Student: Which surface of the target, an NlpC/P60 domain-containing protein, does this nanobody cover?

Target: MDHYYVVPARMRHDGDRNPPPGALLYWRIPGQRAGHVSIYLGDGLIASNDILAKGRIDIVPADLIEKKWGARYVGWTVPYFPHAVR

Starting nanobody: DVQLVESGGGLVQPGGSLRLSCAASGDVSSIYSMGWYRQAPGKQRELVATIYSSGMLRYADSVKGRFTISRDNAKNTVYLQMNSLRPEDTAVYYCNAKTLETVVITASYWGQGTLVTVSS

Predicted structure:
């Protein structure tokens, strides 16, 4: 399920790399049907699940998710709770 | 160490455009961010724009919509396209690069500055 597209189109910021801190960043990972969501902390940093250890949230540079997983950035939204279902 | 070479400053009329360049050399693989700060006489140095290694951007509110930062990774060069220039944009513009290891800034490097004057 691609949670980014569940968010109304007017609230999506496709490909925009100027998100505010607190935004949700959405990523597509090659070979995976589900996308990945991280929290932007500002200054190029994200909070991400499973990036350094499975089942753990870590703060890392956003380009680590791209380098380690080959992730492609999709866009950002403000926090939107309905996407929490899967 | 990282060395930064700036260019592109000058005199321009209000409403005009300038493009600043900053080429990085040395230990460029550790660069986490590159960006521009500016300082007008009697004022504190302020952030203008930053591009992070991920491609994420940050702009000062005063320049959003008028200035665009971009990067050429092959040349290790960042650009600041400044459009719709106003007299209040007059300042010395400094290139900055920061290196990072994990989430710790390991060093910050500055260029020598390039003067931008916006005047009729």
């Amino acid at each position: 399920m691609d949670h980014y597209y569940v968010v109304p189109a007017r609230m999506r910021h496709d490909g925009d790399r100027n998100p505010p801190p607190g935004a949700l960043l959405y990523w597509r990972i090659p070979g995976q049907r589900a996308g990945h969501v991280s929290i932007y902390l500002g200054d190029g940093l994200i909070a991400s699940n499973d990036i350094l250890a499975k089942g753990r949230i870590d703060i890392v540079p956003a380009d680590l998710i791209e380098k380690k997983w080959g992730a492609r950035y999709v866009g950002w939204t403000v926090p939107y709770f309905p996407h929490a279902v899967r | 160490d990282v060395q930064l070479v700036e260019s592109g400053g000058g005199l321009v009329q209000p409403g005009g455009s300038l493009r600043l360049s900053c080429a990085a050399s040395g230990d460029v693989s550790s660069i986490y961010s590159m960006g521009w700060y500016r300082q007008a006489p009697g004022k504190q140095r302020e952030l203008v724009a930053t591009i992070y290694s991920s491609g994420m951007l940050r702009y000062a509110d005063s320049v959003k919509g008028r200035f665009t930062i971009s990067r050429d990774n092959a040349k290790n060069t960042v650009y600041l396209q400044m459009n719709s220039l106003r007299p209040e944009d007059t300042a010395v513009y400094y290139c900055n690069a920061k290196t990072l290891e994990t989430v710790v800034i390991t060093a910050s490097y500055w260029g020598q500055g390039t003067l931008v004057t916006v005047s009729s």

Tutor: A patch running from the target's Arg17 loop across Tyr40 and the Asp43 loop to Ala62 and Asp63, held mainly by the binder's CDR2. Numbering is sequential along each chain. All structures and binding effects here are computed, not measured. Each step alters the template, the best design so far; replacements are in the binder, and the residues they touch are the target's.

Student: What about Leu57Val+Val103Gln? Leu57 touches Arg17 and Asn18, and Val103 in CDR3 grazes Leu45 and Ile59 through Pro61.

Tutor: It ranks about the same, so the template stays. Val57 keeps the backbone hydrogen bond to Arg17, which needs no particular side chain, and Gln103 makes only glancing contact.

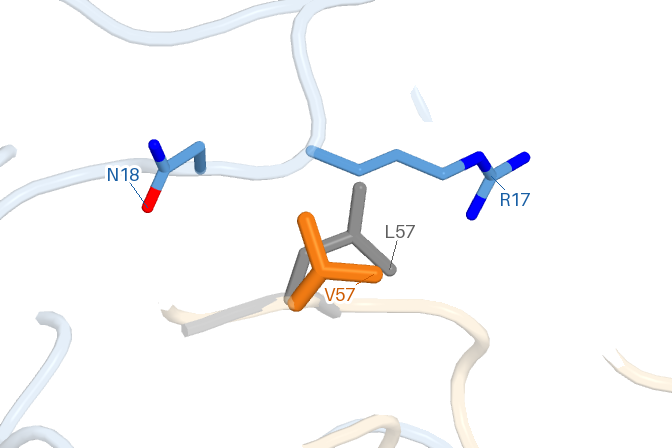
Leu57Val by Arg17 and Asn18, with the old side chain gray, the new orange and the target blue. Dashes in these pictures mark polar contacts in a single prediction; the text follows the consensus of the predictions, so the two can differ.

Student: Met56Leu+Val103Pro? Met56 lies against Arg17, Pro19, Tyr40 and Tyr73.

Tutor: That ranks worse, with no reliable binding pose. Branched leucine may fit the pocket poorly, or proline may distort CDR3.

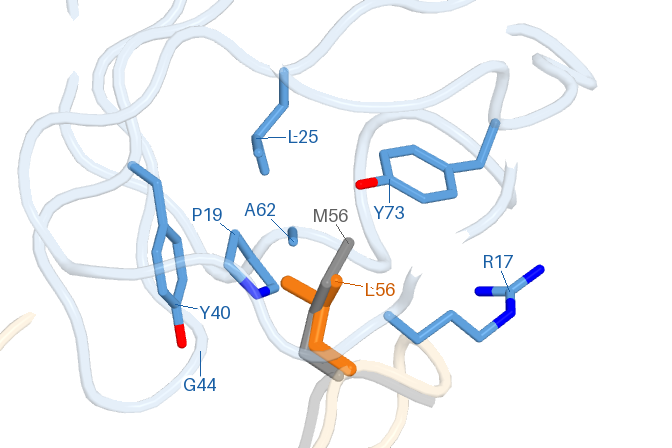
Met56Leu near Pro19, Tyr40 and Tyr73.

Student: Tyr32Ser+Gly55Gln+Met56Tyr? Tyr32 in CDR1 hydrogen-bonds to the backbone of Asp43 and Gly44, and Gly55 brushes Arg17.

Tutor: Predicted affinity is lower, and the pose is uncertain. Serine probably cannot reach that backbone, though any of the three could be responsible.

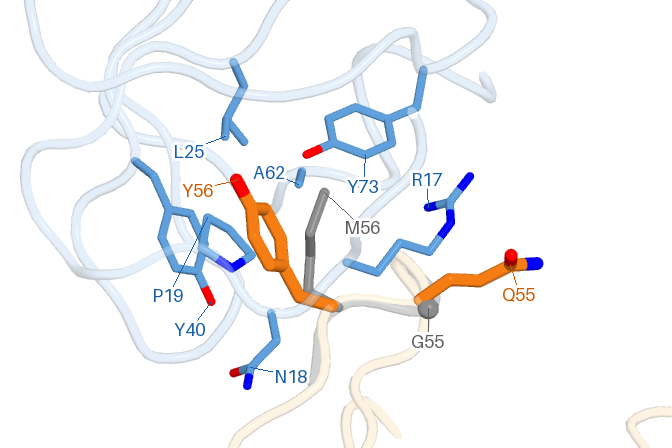
Met56Tyr and Gly55Gln near Arg17 and Tyr40, overlaid on the template's pose.

Student: Tyr52Phe+Met56Phe+Tyr59Asp? Tyr52 hydrogen-bonds to Asp43, Met56 occupies its pocket, and Tyr59 skims Asn18.

Tutor: This ranks better and becomes the template. Phe52 loses the hydrogen bond but still rests on Asp43 and Gly44. Phe56 keeps methionine's partners and adds Leu25, Trp27 and Ala62, while Asp59 hydrogen-bonds to Asn18. Fuller filling of a largely hydrophobic pocket plausibly helps, but the credit cannot be divided.

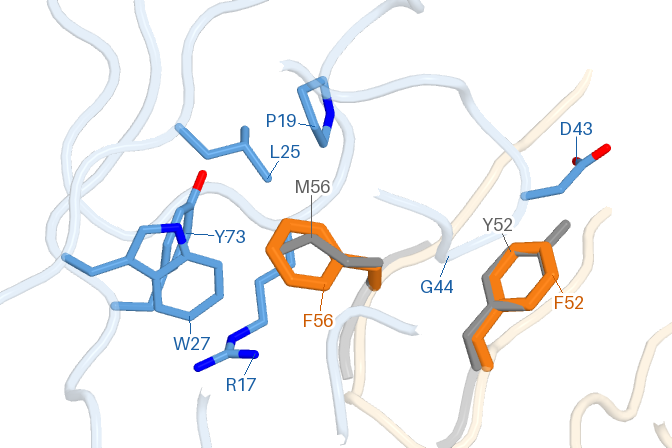
Met56Phe and Tyr52Phe with Leu25, Trp27, Asp43 and Gly44.

Student: Leu57Tyr+Arg58Asp? Leu57 sits against Asn18, and Arg58 forms a salt bridge with Asp43.

Tutor: It ranks far worse, without a dependable pose. Putting a negative charge where Asp43 had a positive partner is a likely cause.

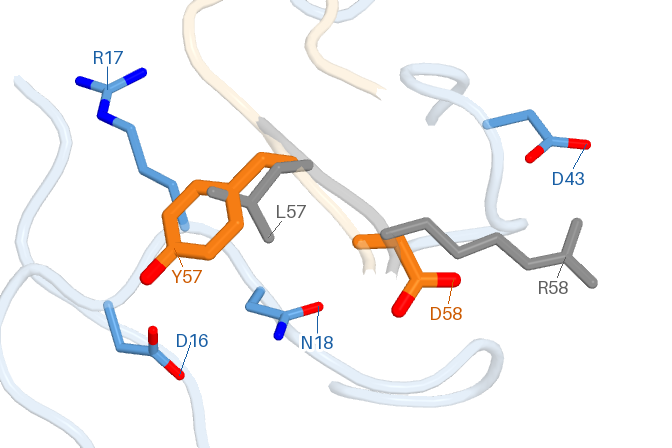
Leu57Tyr and Arg58Asp near Asn18 and Asp43, overlaid on the template's pose.

Student: Gly55Val+Leu57Ile, both beside Arg17?

Tutor: Predicted affinity is much lower, and no clear pose emerges. Since similarly branched valine is tolerated at 57, suspicion falls on losing Gly55, which may permit a tight turn.

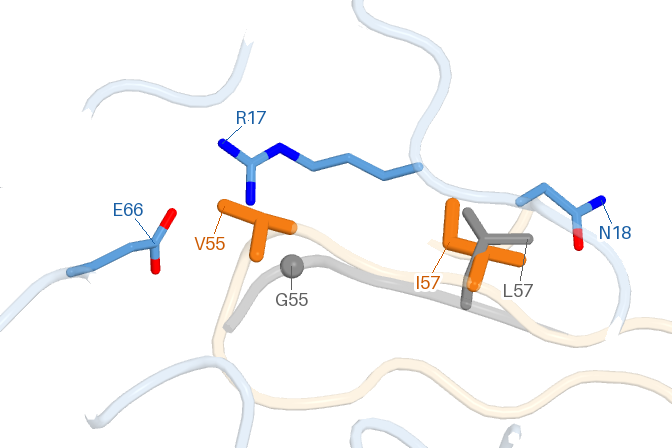
Leu57Ile and Gly55Val near Arg17 and Asn18, overlaid on the template's pose.

Student: Ser53Pro+Thr102Gly? Ser53 hydrogen-bonds to Asp63, and Thr102 has no lasting contact.

Tutor: The pair ranks far better and is carried forward. Pro53 leans on Asp63 without the hydrogen bond, Gly102 grazes Pro61, and Val103 settles onto Leu45 and Ile59. Glycine may let CDR3 lie closer, though this step cannot separate the replacements.

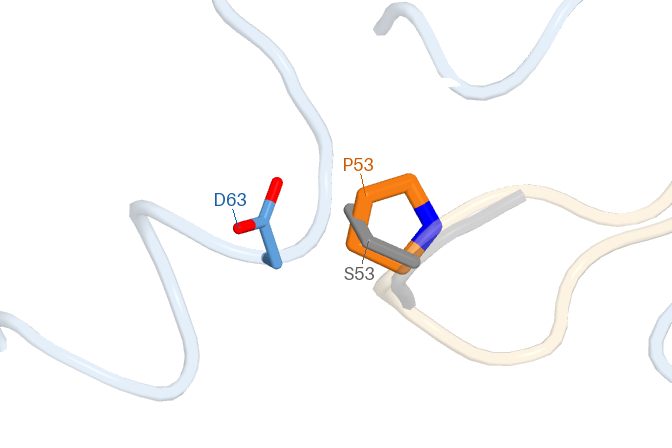
Ser53Pro beside Asp63.

Student: Phe56Tyr+Leu57Asp, changing the pocket ring and its neighbor on Asn18?

Tutor: Far worse in rank, with the placement unresolved. Burying a hydroxyl could be costly, as could adding charge at 57.

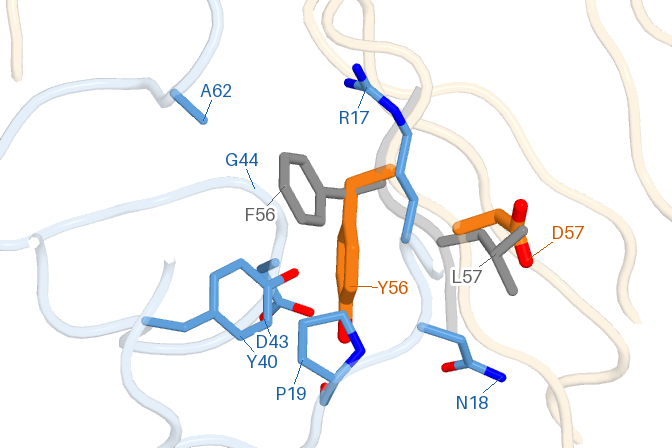
Phe56Tyr and Leu57Asp near Asn18 and Tyr40, overlaid on the template's pose.

Student: Ser54Gln alone? Ser54 has a backbone hydrogen bond with Arg17 and nestles against Ala62 and Asp63.

Tutor: Predicted affinity is far lower, and the complex has no trustworthy pose. The space probably accepts only a small side chain.

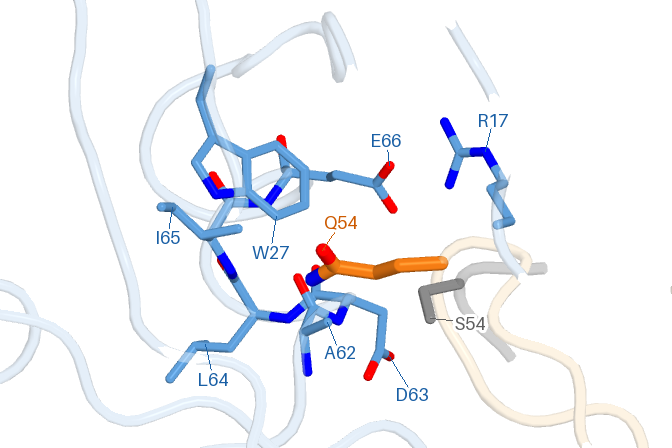
Ser54Gln near Ala62 and Asp63, overlaid on the template's pose.

Student: Phe52His+Gly102Val? Phe52 covers Asp43 and Gly44, and Gly102 is just within reach of Pro61.

Tutor: This ranks much worse, with no settled pose. Histidine offers a smaller, more polar ring, and valine restores threonine-like branching; either might hurt.

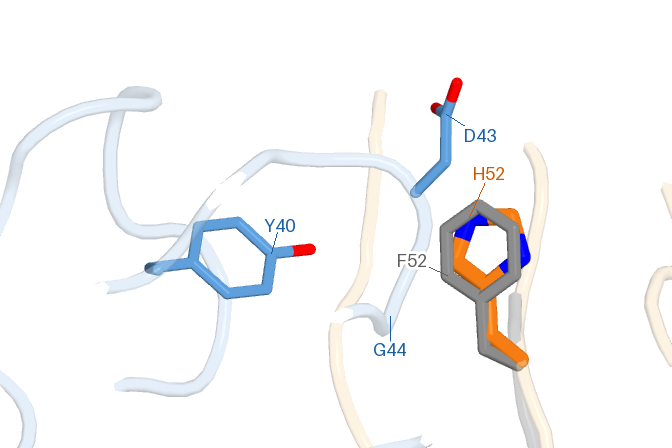
Phe52His near Asp43 and Gly44, overlaid on the template's pose.

Student: And Phe52Lys, at that same spot on Asp43?

Tutor: It ranks far worse. Lysine touches Asp43 without a salt bridge and loses Gly44, while Pro53 leaves Asp63 and Val103 leaves Leu45. A broad ring apparently serves better here than an opposite charge.

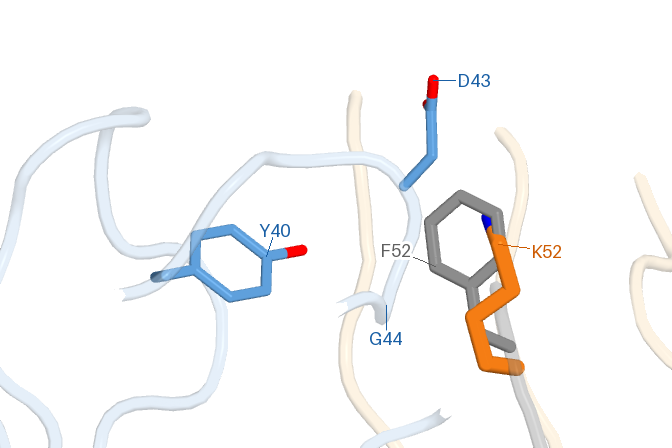
Phe52Lys with Tyr40, Asp43 and Gly44.

Student: Pro53Tyr+Ser54Asn+Val103Ile? The first two sit against Asp63, the third against Leu45 and Ile59.

Tutor: Predicted affinity falls steeply, leaving the pose in doubt. All three add bulk, and crowding at 54 would match the glutamine result.

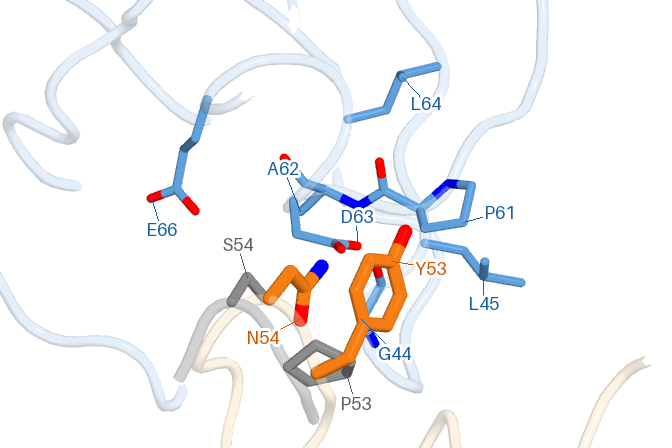
Ser54Asn and Pro53Tyr near Ala62 and Asp63, overlaid on the template's pose.

Student: Tyr32Gly+Pro53Gly+Asp59Gln? These hold the Asp43 loop, Asp63 and Asn18, respectively.

Tutor: The variant ranks far worse and lacks a convincing pose. The glycines remove contacting side chains, including Tyr32's hydrogen-bonding hydroxyl, and may loosen both binder loops.

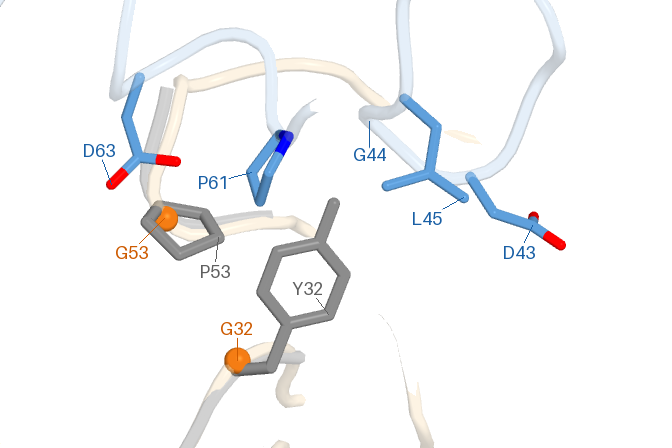
Tyr32Gly and Pro53Gly near Gly44 and Asp63, overlaid on the template's pose.

Student: Gly102Phe, where the glycine only brushes Pro61?

Tutor: Much lower predicted affinity, and no reliable pose. So faint a contact doesn't explain that; CDR3 may need glycine's flexibility or lack of bulk.

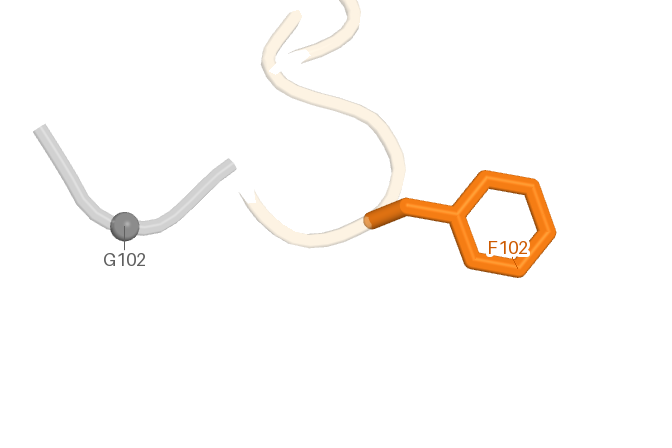
Gly102Phe overlaid on the template's pose, with no target residue close enough to draw.

Student: Tyr32His+Phe52Tyr+Val103Phe? The first two meet the Asp43 loop, and Val103 meets Leu45 and Ile59.

Tutor: It ranks far worse, with an uncertain pose. The starting design accommodates Tyr52, so histidine's shorter reach or the bulk at 103 seems likelier to blame.

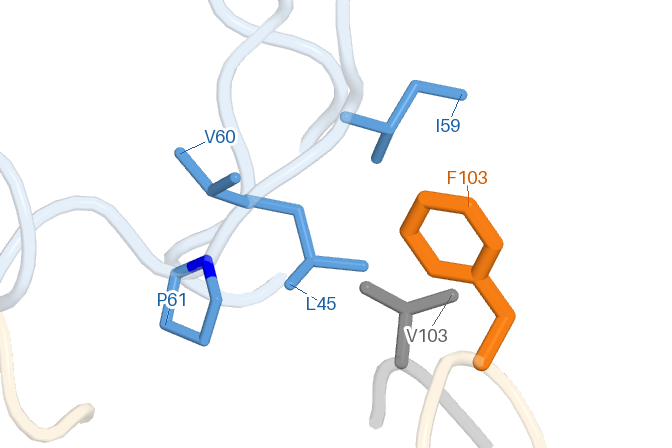
Val103Phe near Leu45 and Ile59, overlaid on the template's pose.

Student: Ser54Asp+Phe56Leu, changing the serine against Asp63 and the ring in the pocket?

Tutor: Predicted affinity is far lower, and no pose is well supported. Asp54 could repel Asp63, and leucine would fill less of the pocket.

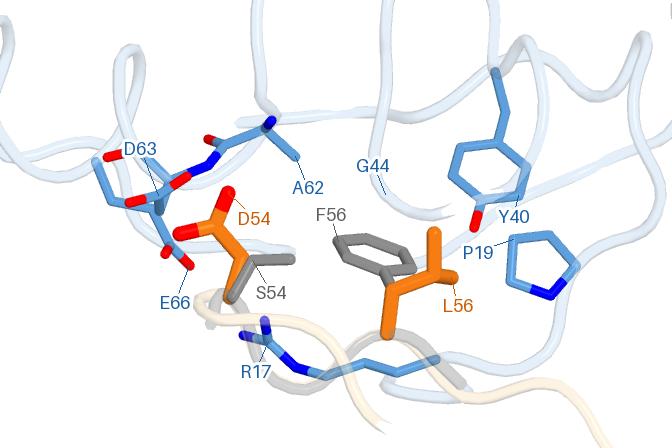
Phe56Leu and Ser54Asp near Tyr40 and Asp63, overlaid on the template's pose.

Student: Phe56Ser+Leu100Phe? Besides that pocket ring, this changes Leu100, which skims Pro61.

Tutor: The design ranks far worse, its placement unclear. Serine would leave the pocket mostly empty, though Phe100 may contribute.

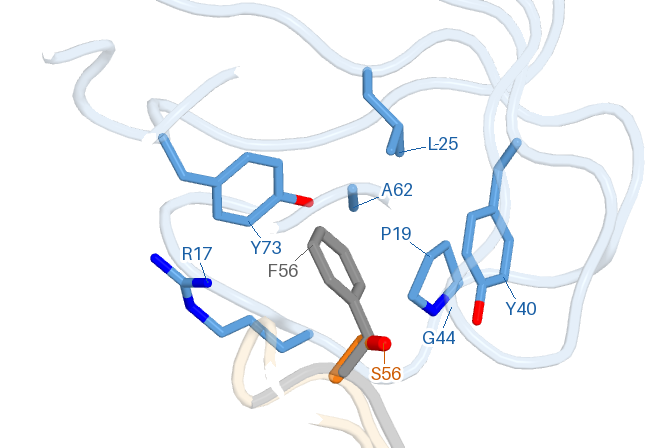
Phe56Ser near Leu25, Tyr40 and Tyr73, overlaid on the template's pose.

Student: Pro53Ser, where proline leans on Asp63?

Tutor: It ranks better and becomes the template. Ser53 regains its hydrogen bond to Asp63, and Ser54 adds a backbone one, although Tyr32 loses Pro61. Polar pairing seems to suit that carboxylate. Only Thr102Gly now separates this design from the one preceding the proline, so the earlier large gain traces to the glycine.

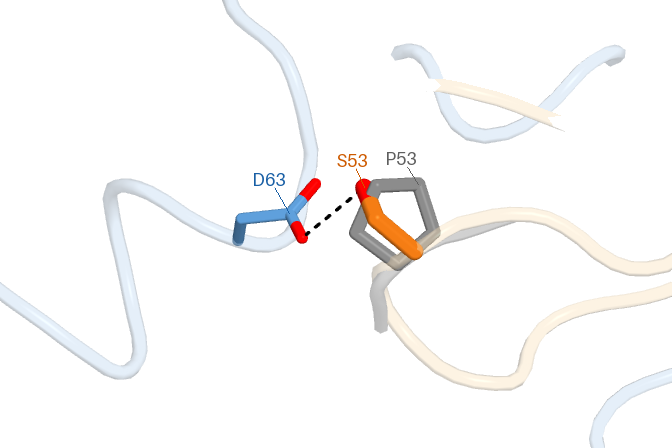
Pro53Ser beside Asp63.

Student: Phe52His+Leu100Pro+Val103Tyr? Phe52 covers Asp43 and Gly44, Leu100 grazes Leu45 and Pro61, and Val103 touches Ile59.

Tutor: That ranks far worse, with no dependable pose. Proline or the bulky tyrosine may disturb CDR3, and histidine at 52 is again a suspect.

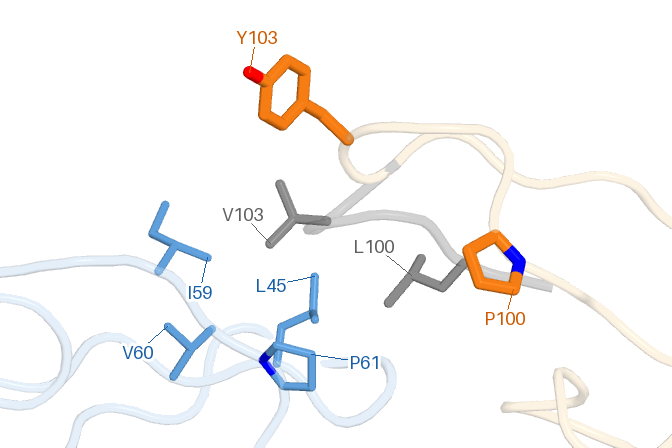
Val103Tyr and Leu100Pro near Leu45, Ile59 and Pro61, overlaid on the template's pose.

Student: Which design is best overall?

Tutor: The one carrying Tyr52Phe+Met56Phe+Tyr59Asp+Thr102Gly. It ranks far better than the start, and its interface is predicted with confidence.

Final nanobody: DVQLVESGGGLVQPGGSLRLSCAASGDVSSIYSMGWYRQAPGKQRELVATIFSSGFLRDADSVKGRFTISRDNAKNTVYLQMNSLRPEDTAVYYCNAKTLEGVVITASYWGQGTLVTVSS

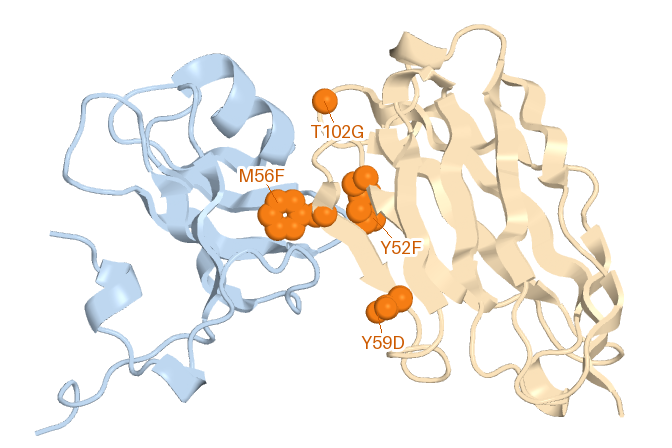
The final complex, target pale blue and binder pale orange, with changed side chains as orange spheres.

Student: What does this target want from a binder?

Tutor: The predictions favor a CDR2 grip built around Phe56, in the pocket lined by the target's Leu25, Trp27, Tyr40 and Tyr73. The target's Asp43 loop takes a ring at binder position 52, a hydrogen bond from Tyr32 and a salt bridge from Arg58. Its Asp63 suits small serines at 53 and 54, while its Arg17 and Asn18 pair with the binder's Leu57 backbone and Asp59. In CDR3, glycine is favored at 102, with compact Val103 against the target's Ile59.

The clearest things to avoid are lysine at 52 and bulk at 54 or 102. Judging only from combined replacements, the predictions also disfavor small, branched or hydroxyl-bearing residues at 56, large rings at 103, negative charge at 54 or 58, and losing Tyr32 or Gly55.